A phenylalanine on a loop, flanked by an asparagine and a nearby aspartate, is our landmark on this target, a plasminogen-binding protein PgbA N-terminal domain-containing protein from Arcobacteraceae. The strands beside it mix hydrophobic and charged side chains.

Here is the target: MSINNFLKKSFIFAFLIISFQNLFANEFEEKSTTLKDIFNKKSSTIAIGNLKLGQTGVVIHKYSDDLQIIVSNAKVVISDENFSVIEFFEFNDLKQDAVATTKKEPQVGDEFILNFMYKNSLLIAPNFESFNQITKDFSNNRFIHPDIFAAKLKYENSLYPTKKEIQDFAIEQNLGTIFFLVENSLYIVDSKTFSILRKINFETNKDLEKKLPFFTRVEDIRESLINFNISNWFKEKESYDSHYKKILGL

And here is our starting minibinder, 68 residues long: SDEEQRAHLFAAAALRDFLIELGFPDKKVQEQVKEFLEFIKENMSLTLKDVKDPEFQKQVEDYAKSLQ

Backbone model:
Amino acid sequence: MSINNFLKKSFIFAFLIISFQNLFANEFEEKSTTLKDIFNKKSSTIAIGNLKLGQTGVVIHKYSDDLQIIVSNAKVVISDENFSVIEFFEFNDLKQDAVATTKKEPQVGDEFILNFMYKNSLLIAPNFESFNQITKDFSNNRFIHPDIFAAKLKYENSLYPTKKEIQDFAIEQNLGTIFFLVENSLYIVDSKTFSILRKINFETNKDLEKKLPFFTRVEDIRESLINFNISNWFKEKESYDSHYKKILGL
Amino acid sequence: SDEEQRAHLFAAAALRDFLIELGFPDKKVQEQVKEFLEFIKENMSLTLKDVKDPEFQKQVEDYAKSLQ
């Protein structure tokens, strides 16, 4: 192999890596568009196609340059090449004392922000090695510290978080996505619809312990929960992977 | 055209609504809506006025019921 061929190969490889990274970052970037039509006061078309079913965003109404409100959530329910249909659902993501809600409904021309808060994420991973690697691989995401959720579960006496507990926590903390490492797959999930947006192959070290309920530095969660709630003793036999496969409907 | 594409999607959304109302499981709804959208795109030229027509809406409803 000549020196010129080696240098050319290295340059092409670096270019492909950069291009690939940009593709992933753009997939979950916030994108602004407008509502094109309103159907049955329930749904609208938007001029963004090739979306995942269950992908979400928010509908914003602008009263003036200085006054805008979120009037609705919306989820992608049909997607074609150039257009998609979004279905509206009630916006309850903000803390109750911050919401002076009106009964304003979405209107044609209102702004829709696709992928709202998708870069703010919860990561459920079974150990530090996988947690650390995923946070490095997704450096554009802000992952909430896992100890915050673990502390809430300990307070609520919940050894194995339910889908509802996970989803409620993510919404309360304004997290748009939830990452689950289950077996050798990383699942990226919309926090509001719980739809799987992406499945990524992820090599795991089979020799490493899978912590229950997930990786956290909060000590004795399992033991502490067993001591306060006998029903958690019966849950002790469910594996990390078995539990989260059930949560994802796998 | 852009209006035609939106009209096809409106028709697909109407079918989706009727299938959900009839109690079809989500996976079945998604499959039928996808097949219906592909069919009308290839075989029909629709406007937003056409898909809002009560007679058209009844045809979509009757199709949804035929899938039971």
């Amino acid at each position: 192999m000549s020196i010129n061929n080696f240098l050319k190969k290295s340059f092409i490889f670096a270019f492909l890596i950069i291009s690939f990274q940009n593709l992933f970052a753009n997939e979950f970037e916030e994108k602004s568009t407008t509502l094109k039509d309103i159907f049955n006061k329930k749904s609208s078309t938007i001029a963004i196609g090739n979306l995942k079913l269950g992908q979400t965003g928010v509908v914003i109404h602008k009263y003036s340059d200085d006054l805008q409100i979120i009037v609705s959530n919306a989820k992608v329910v049909i997607s074609d090449e150039n257009f998609s249909v979004i279905e509206f659902f009630e916006f309850n993501d903000l803390k109750q004392d911050a919401v002076a809600t009106t009964k304003k409904e979405p209107q044609v021309g209102d702004e829709f922000i696709l992928n709202f808060m998708y870069k703010n994420s919860l990561l459920i991973a079974p150990n530090f090695e996988s947690f650390n690697q995923i946070t490095k691989d997704f450096s554009n995401n802000r992952f909430i510290h896992p100890d915050i959720f673990a502390a809430k579960l300990k307070y609520e006496n919940s050894l194995y978080p339910t889908k509802k507990e996970i989803q409620d926590f993510a919404i309360e903390q304004n997290l748009g996505t939830i990452f689950f490492l289950v077996e050798n797959s990383l699942y990226i999930v919309d926090s509001k619809t719980f739809s799987i947006l992406r499945k990524i192959n992820f090599e795991t070290n089979k020799d490493l312990e899978k912590k229950l309920p997930f990786f956290t530095r909060v000590e004795d969660i399992r033991e502490s929960l067993i001591n306060f709630n006998i029903s958690n003793w019966f849950k002790e036999k469910e594996s990390y992977d078995s539990h989260y496969k059930k949560i994802l409907g796998l | 055209s852009d209006e035609e594409q939106r009209a096809h999607l409106f028709a697909a959304a109407a079918l989706r609504d009727f299938l959900i109302e009839l109690g079809f499981p989500d996976k079945k709804v998604q499959e039928q809506v996808k097949e219906f959208l592909e069919f009308i795109k290839e075989n029909m030229s629709l406007t937003l006025k056409d898909v809002k027509d009560p007679e058209f809406q009844k045809q979509v409803e009757d199709y949804a019921k035929s899938l039971q």

Every structure and outcome we discuss is computed rather than measured.

Our landmark is the target's Phe83, and the binder's first helix surrounds it with Asp2, Gln5, Arg6 and Leu9. The second helix lies against the target's Leu53, Ile78 and Asp80. We compare each variant with the parent sequence, meaning the best design so far.

## Variant 1: position 9

Carrying leucine 9 to phenylalanine, the modelled complex appears far less stable than the parent's. Leu9, in the first helix, rests against the target's Phe83 and Val85, and with phenylalanine there the binder has no reliable placement. Both side chains are hydrophobic, so the likely trouble is the larger, rigid ring. We keep leucine.

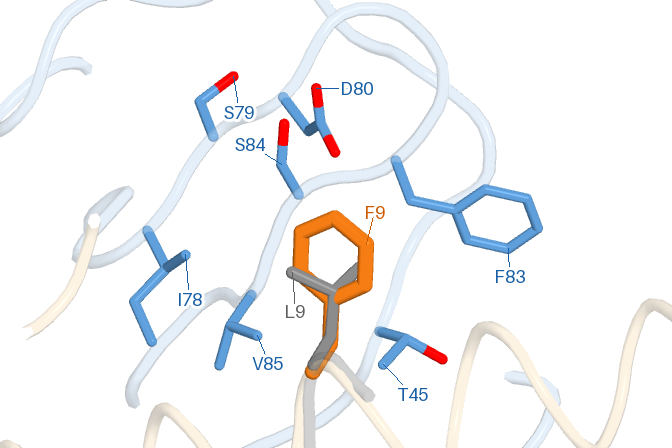
Leucine 9 to phenylalanine, with the old side chain gray, the new one orange, and target residues including Phe83 and Val85 blue. Throughout, dashed lines are the polar contacts of just the one model drawn; the description keeps to bonds found in a majority of the models.

## Variant 2: position 5

The predicted outcome of glutamine 5 to tyrosine is a large loss of binding. Gln5 hydrogen-bonds to the target's Asn82 and leans on Phe83. Tyrosine still touches both, but hydrogen-bonds instead to the target's Asp80 and the backbone of Glu81. The binder shifts, its Phe10 gaining contacts while its Lys41 stops packing against Asp80. The new contacts apparently cannot make up for the disturbed arrangement, and glutamine stays.

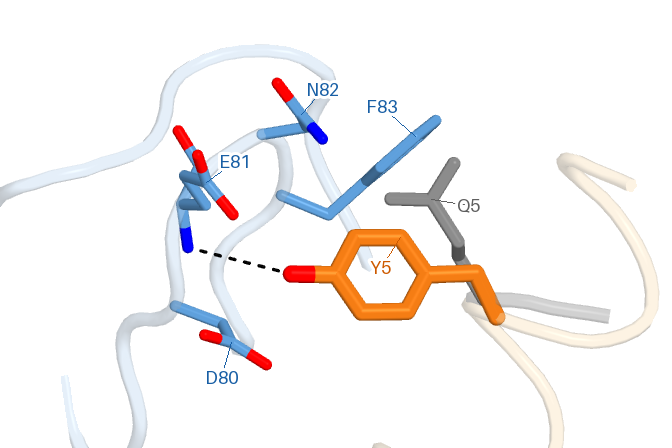
Glutamine 5 to tyrosine, beside the target's Asp80, Glu81, Asn82 and Phe83.

## Variant 3: positions 2 and 48

With aspartate 2 to isoleucine and leucine 48 to lysine, affinity is expected to fall sharply. Asp2 sits against the target's Phe83, while Leu48, in the third helix, only grazes the target's Asp37. Isoleucine near a ring and lysine near an acid both sound reasonable, yet no dependable complex emerges. The contacts don't explain this, and we take neither substitution forward.

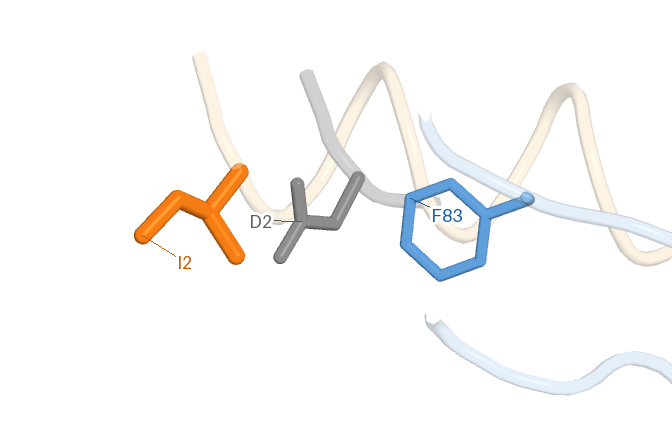
Aspartate 2 to isoleucine, overlaid on the parent's pose beside the target's Phe83.

## Variant 4: positions 13 and 37

Carrying alanine 13 to phenylalanine and leucine 37 to tyrosine, the predicted complex appears much less stable. Ala13 brushes the target's Ile78 and Val85, and Leu37, in the second helix, meets the target's Asp80. The binder's position now becomes uncertain. Two added rings may crowd the interface, though we can't separate their effects. The parent sequence stands.

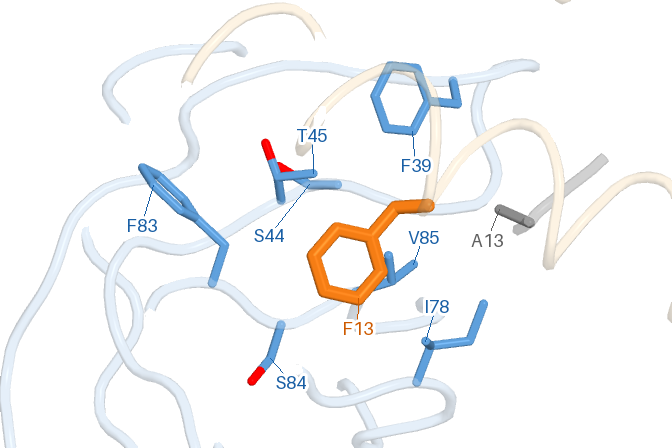
Alanine 13 to phenylalanine, overlaid on the parent's pose near the target's Phe39, Ile78 and Val85.

## Variant 5: positions 6 and 9

The computed outcome of arginine 6 to proline with leucine 9 to methionine is a loss of binding. Arg6 forms a salt bridge with the target's Asp37 and lies along Lys36, Thr45 and Phe83; proline retains only Phe83. Met9 adds the target's Ile78, Asp80 and Ser84 to leucine's contacts, but the binder moves, and its Asp2, Leu37 and Lys41 lose packing. The missing salt bridge could matter, as could proline's tendency to disrupt helices. We drop both.

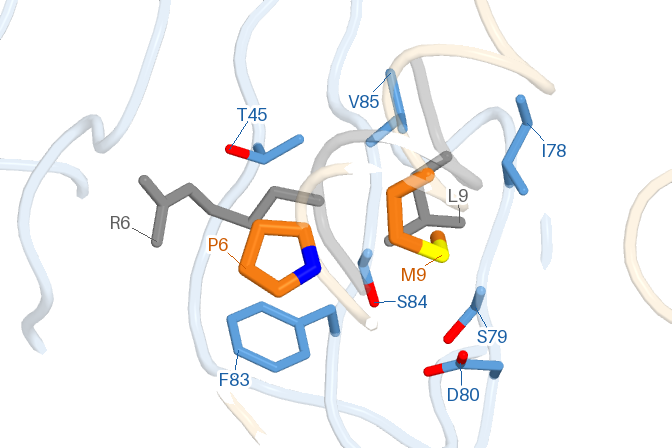
Arginine 6 to proline and leucine 9 to methionine, with the target's Thr45, Ile78, Phe83 and Val85.

## Variant 6: positions 9 and 33

With leucine 9 to asparagine and valine 33 to leucine, affinity is predicted to decrease greatly. Leu9 covers the target's Phe83 and Val85, and Val33, in the second helix, covers the target's Ile78. This variant can't be placed with confidence. Burying a polar amide against hydrophobic groups is a plausible cost, but the extra bulk at position 33 may contribute. Neither is kept.

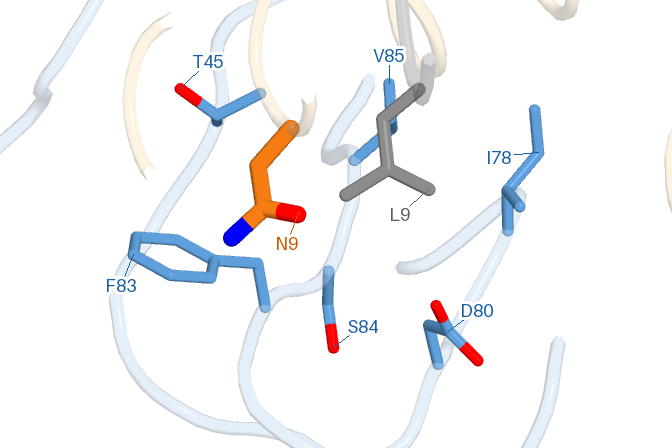
Leucine 9 to asparagine, overlaid on the parent's pose near the target's Ile78, Phe83 and Val85.

## Variant 7: positions 2 and 16

Carrying aspartate 2 to leucine and arginine 16 to valine, the modelled complex appears far less stable. Arg16, although close to the target's positive Lys75, stretches over Val77 and Ile78 and pairs with Glu87. Valine has neither that reach nor that charge. The binder's Asp2, beside the target's Phe83, changes too, so either substitution may explain why no clear binding mode remains. We stay with the parent sequence.

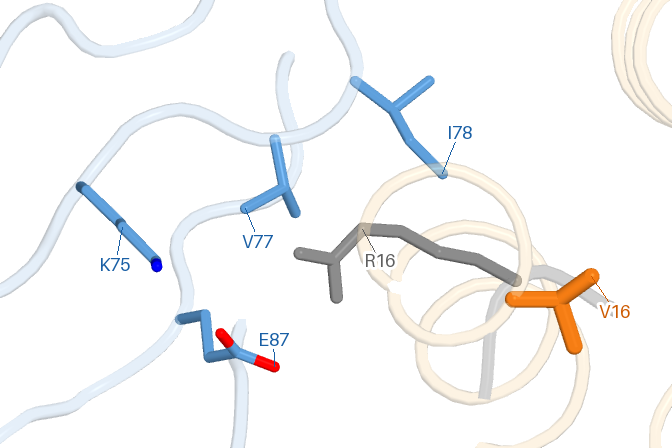
Arginine 16 to valine, overlaid on the parent's pose with the target's Lys75, Val77, Ile78 and Glu87.

## Variant 8: position 13

The predicted outcome of alanine 13 to leucine is a large loss of binding. Alanine's methyl group just reaches the target's Ile78 and Val85, and leucine leaves the binder without a trustworthy pose. A light contact, then, need not mean spare room: the helix probably passes too close for a bigger side chain. Alanine stays.

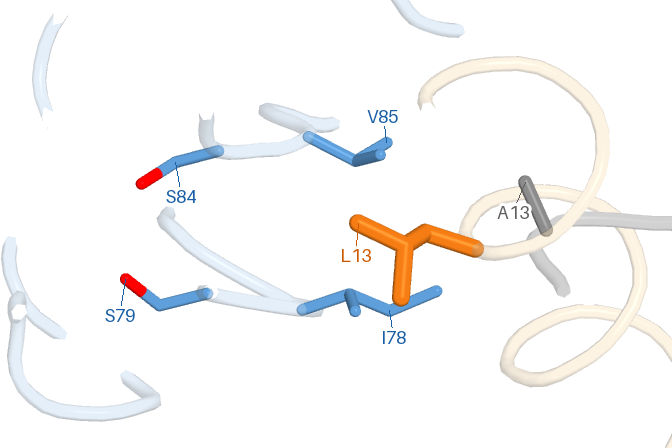
Alanine 13 to leucine, overlaid on the parent's pose near the target's Ile78 and Val85.

## Variant 9: position 48

With leucine 48 to asparagine, affinity is expected to increase. Old and new side chains alike only skim the target's Asp37, and the pose shifts, so the contacts offer little explanation. A small polar amide may simply suit the neighborhood of an acid better than leucine does. This variant becomes the parent sequence.

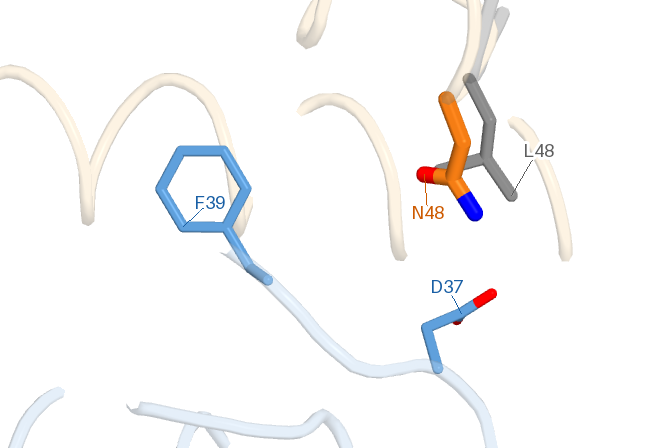
Leucine 48 to asparagine, near the target's Asp37 and Phe39.

## Variant 10: positions 13 and 52

Carrying alanine 13 to leucine and lysine 52 to arginine, the computed complex appears much less stable than the new parent's. Ala13 lightly touches the target's Phe39, Ile78 and Val85. The variant adopts a different pose, where Leu13 has no lasting contact, and position 52, in the third helix, has none before or after. Crowding at position 13 would fit again, although arginine may share the blame. We keep neither.

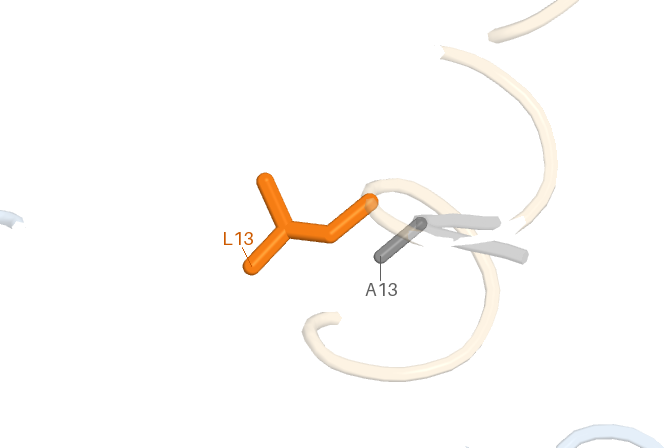
Alanine 13 to leucine, with the parent overlaid on the new pose and no target residue near enough to draw.

## Variant 11: positions 6 and 48

The modelled outcome of arginine 6 to threonine with asparagine 48 to tryptophan is a severe loss of binding. Both positions face the target's Asp37, Arg6 through its salt bridge and Asn48 only glancingly. Threonine cannot make that bridge, and tryptophan brings a bulky ring. With no reliable structure for this variant, both remain suspects, and both are discarded.

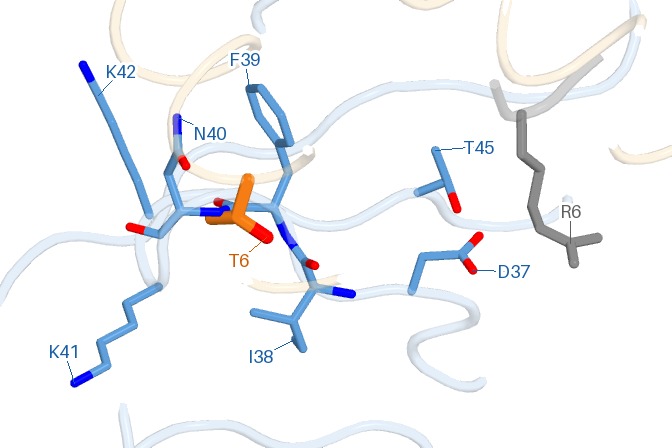
Arginine 6 to threonine, overlaid on the parent's pose with the target's Asp37, Phe39 and Thr45.

## Variant 12: position 52

With lysine 52 to arginine alone, affinity is predicted to drop steeply. Lys52 has no consistent partner, whereas arginine just reaches the target's Asp37 and Ile38. The binder shifts, and its Leu37 loses its packing against the target's Asp80. Perhaps arginine draws the binder out of position, though such modest changes hardly account for so large an effect. Lysine stays.

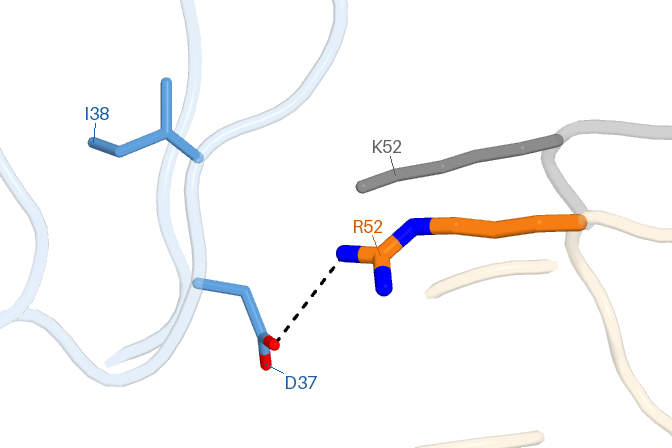
Lysine 52 to arginine, beside the target's Asp37 and Ile38.

## Variant 13: position 10

Carrying phenylalanine 10 to leucine, the predicted complex appears far less stable. In the current parent, Phe10 spreads from the first helix across the target's Asp37, Phe39, Ser44 and Thr45. With leucine, the binder finds no convincing placement, possibly because the smaller side chain leaves this patch underfilled. The parent sequence is unchanged.

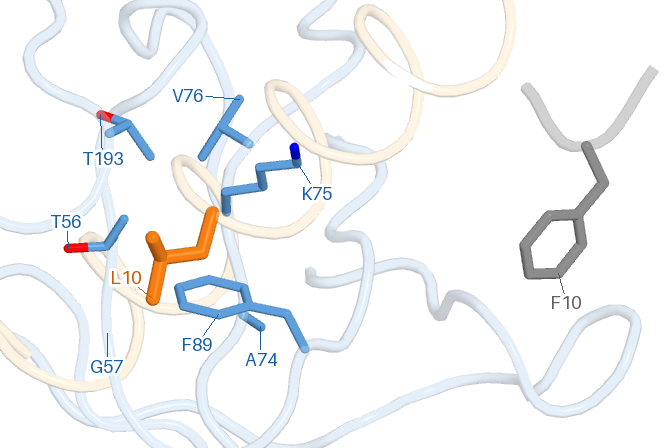
Phenylalanine 10 to leucine, overlaid on the parent's pose, with target residues including Lys75, Val76 and Phe89.

## Variant 14: positions 10 and 14

The computed outcome of phenylalanine 10 to leucine with alanine 14 to valine is a gain in binding. Leu10 gives up the target's Ser44 but holds Asp37, Phe39 and Thr45. One helical turn along, Val14 meets Phe39, as alanine does in the parent. The binder's Leu9 also gains the target's Asp80, and its Lys52 settles against Phe39.

Notice that only valine separates this variant from the previous one, so it rescues Leu10, plausibly by replacing lost hydrophobic volume. We don't know what it would do beside phenylalanine. Both substitutions enter the parent sequence.

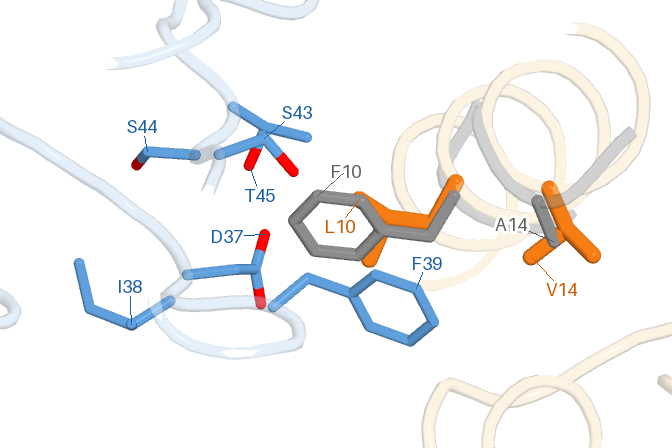
Phenylalanine 10 to leucine and alanine 14 to valine, with the target's Asp37, Phe39, Ser44 and Thr45.

## Variant 15: position 6

With arginine 6 to leucine, affinity is expected to decrease sharply. Leucine retains the target's Thr45 and Phe83 but loses Lys36 and the salt bridge to Asp37. Elsewhere in the binder, Ala13 and Asp17 gain contacts while Leu9 and Leu10 lose some. Leucine is comfortable in a helix, so this points to arginine's charge and reach as what matters. We keep arginine.

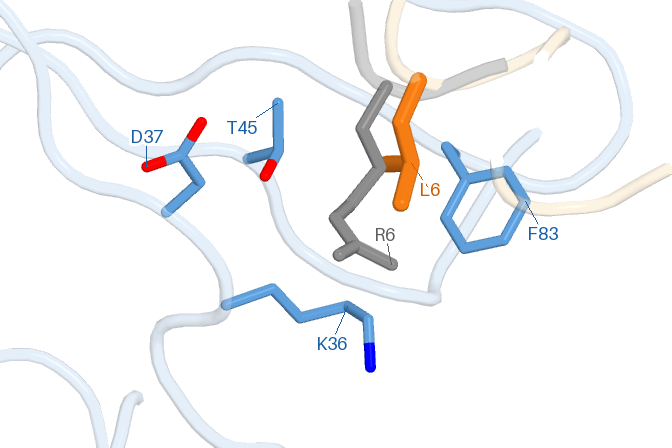
Arginine 6 to leucine, with the target's Lys36, Asp37, Thr45 and Phe83.

## What this target wants

The best design overall is variant 14, carrying phenylalanine 10 to leucine, alanine 14 to valine and leucine 48 to asparagine. It is predicted to bind far better than the starting design, with a confidently modelled interface.

Here is its sequence: SDEEQRAHLLAAAVLRDFLIELGFPDKKVQEQVKEFLEFIKENMSLTNKDVKDPEFQKQVEDYAKSLQ

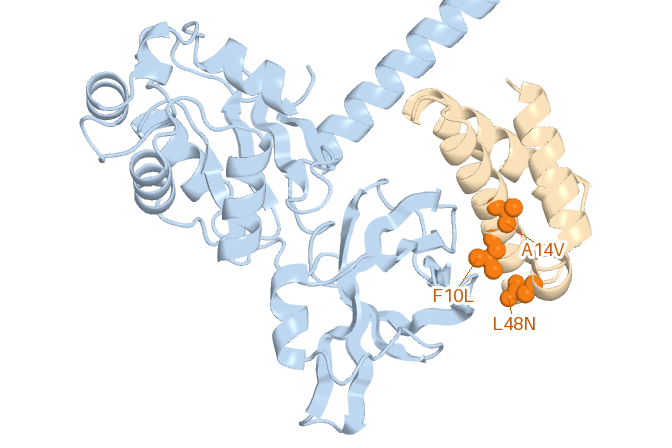
The whole final complex, with the target pale blue, the binder pale orange, and side chains that differ from the start as orange spheres.

The predictions favor a first helix with closely fitted hydrophobic side chains. That means leucine at binder position 9, against the target's Ile78, Phe83 and Val85, and a small alanine at 13. Positions 10 and 14 are best chosen together, with leucine and valine sharing the target's Phe39.

Around that center, they favor polar partners: glutamine at 5 for the target's Asn82, and arginine at 6 for its Asp37, to which the binder's Asn48 also hydrogen-bonds in the final model. The binder's Arg16, Asp17 and Lys41 keep salt bridges to the target's Glu87, Lys42 and Asp80, respectively, though none is tested alone. The second helix supplies Val33 and Leu37 against the target's Ile78 and Asp80, and the third supplies Val51 and Lys52 against its Phe39.

The predictions argue against aromatic rings at binder positions 5 and 9, bulk at 13, removing arginine at 6, shrinking position 10 without compensation, and even the conservative change to arginine at 52. On this surface, they reward the fit of neighboring side chains more than added size or extra contacts.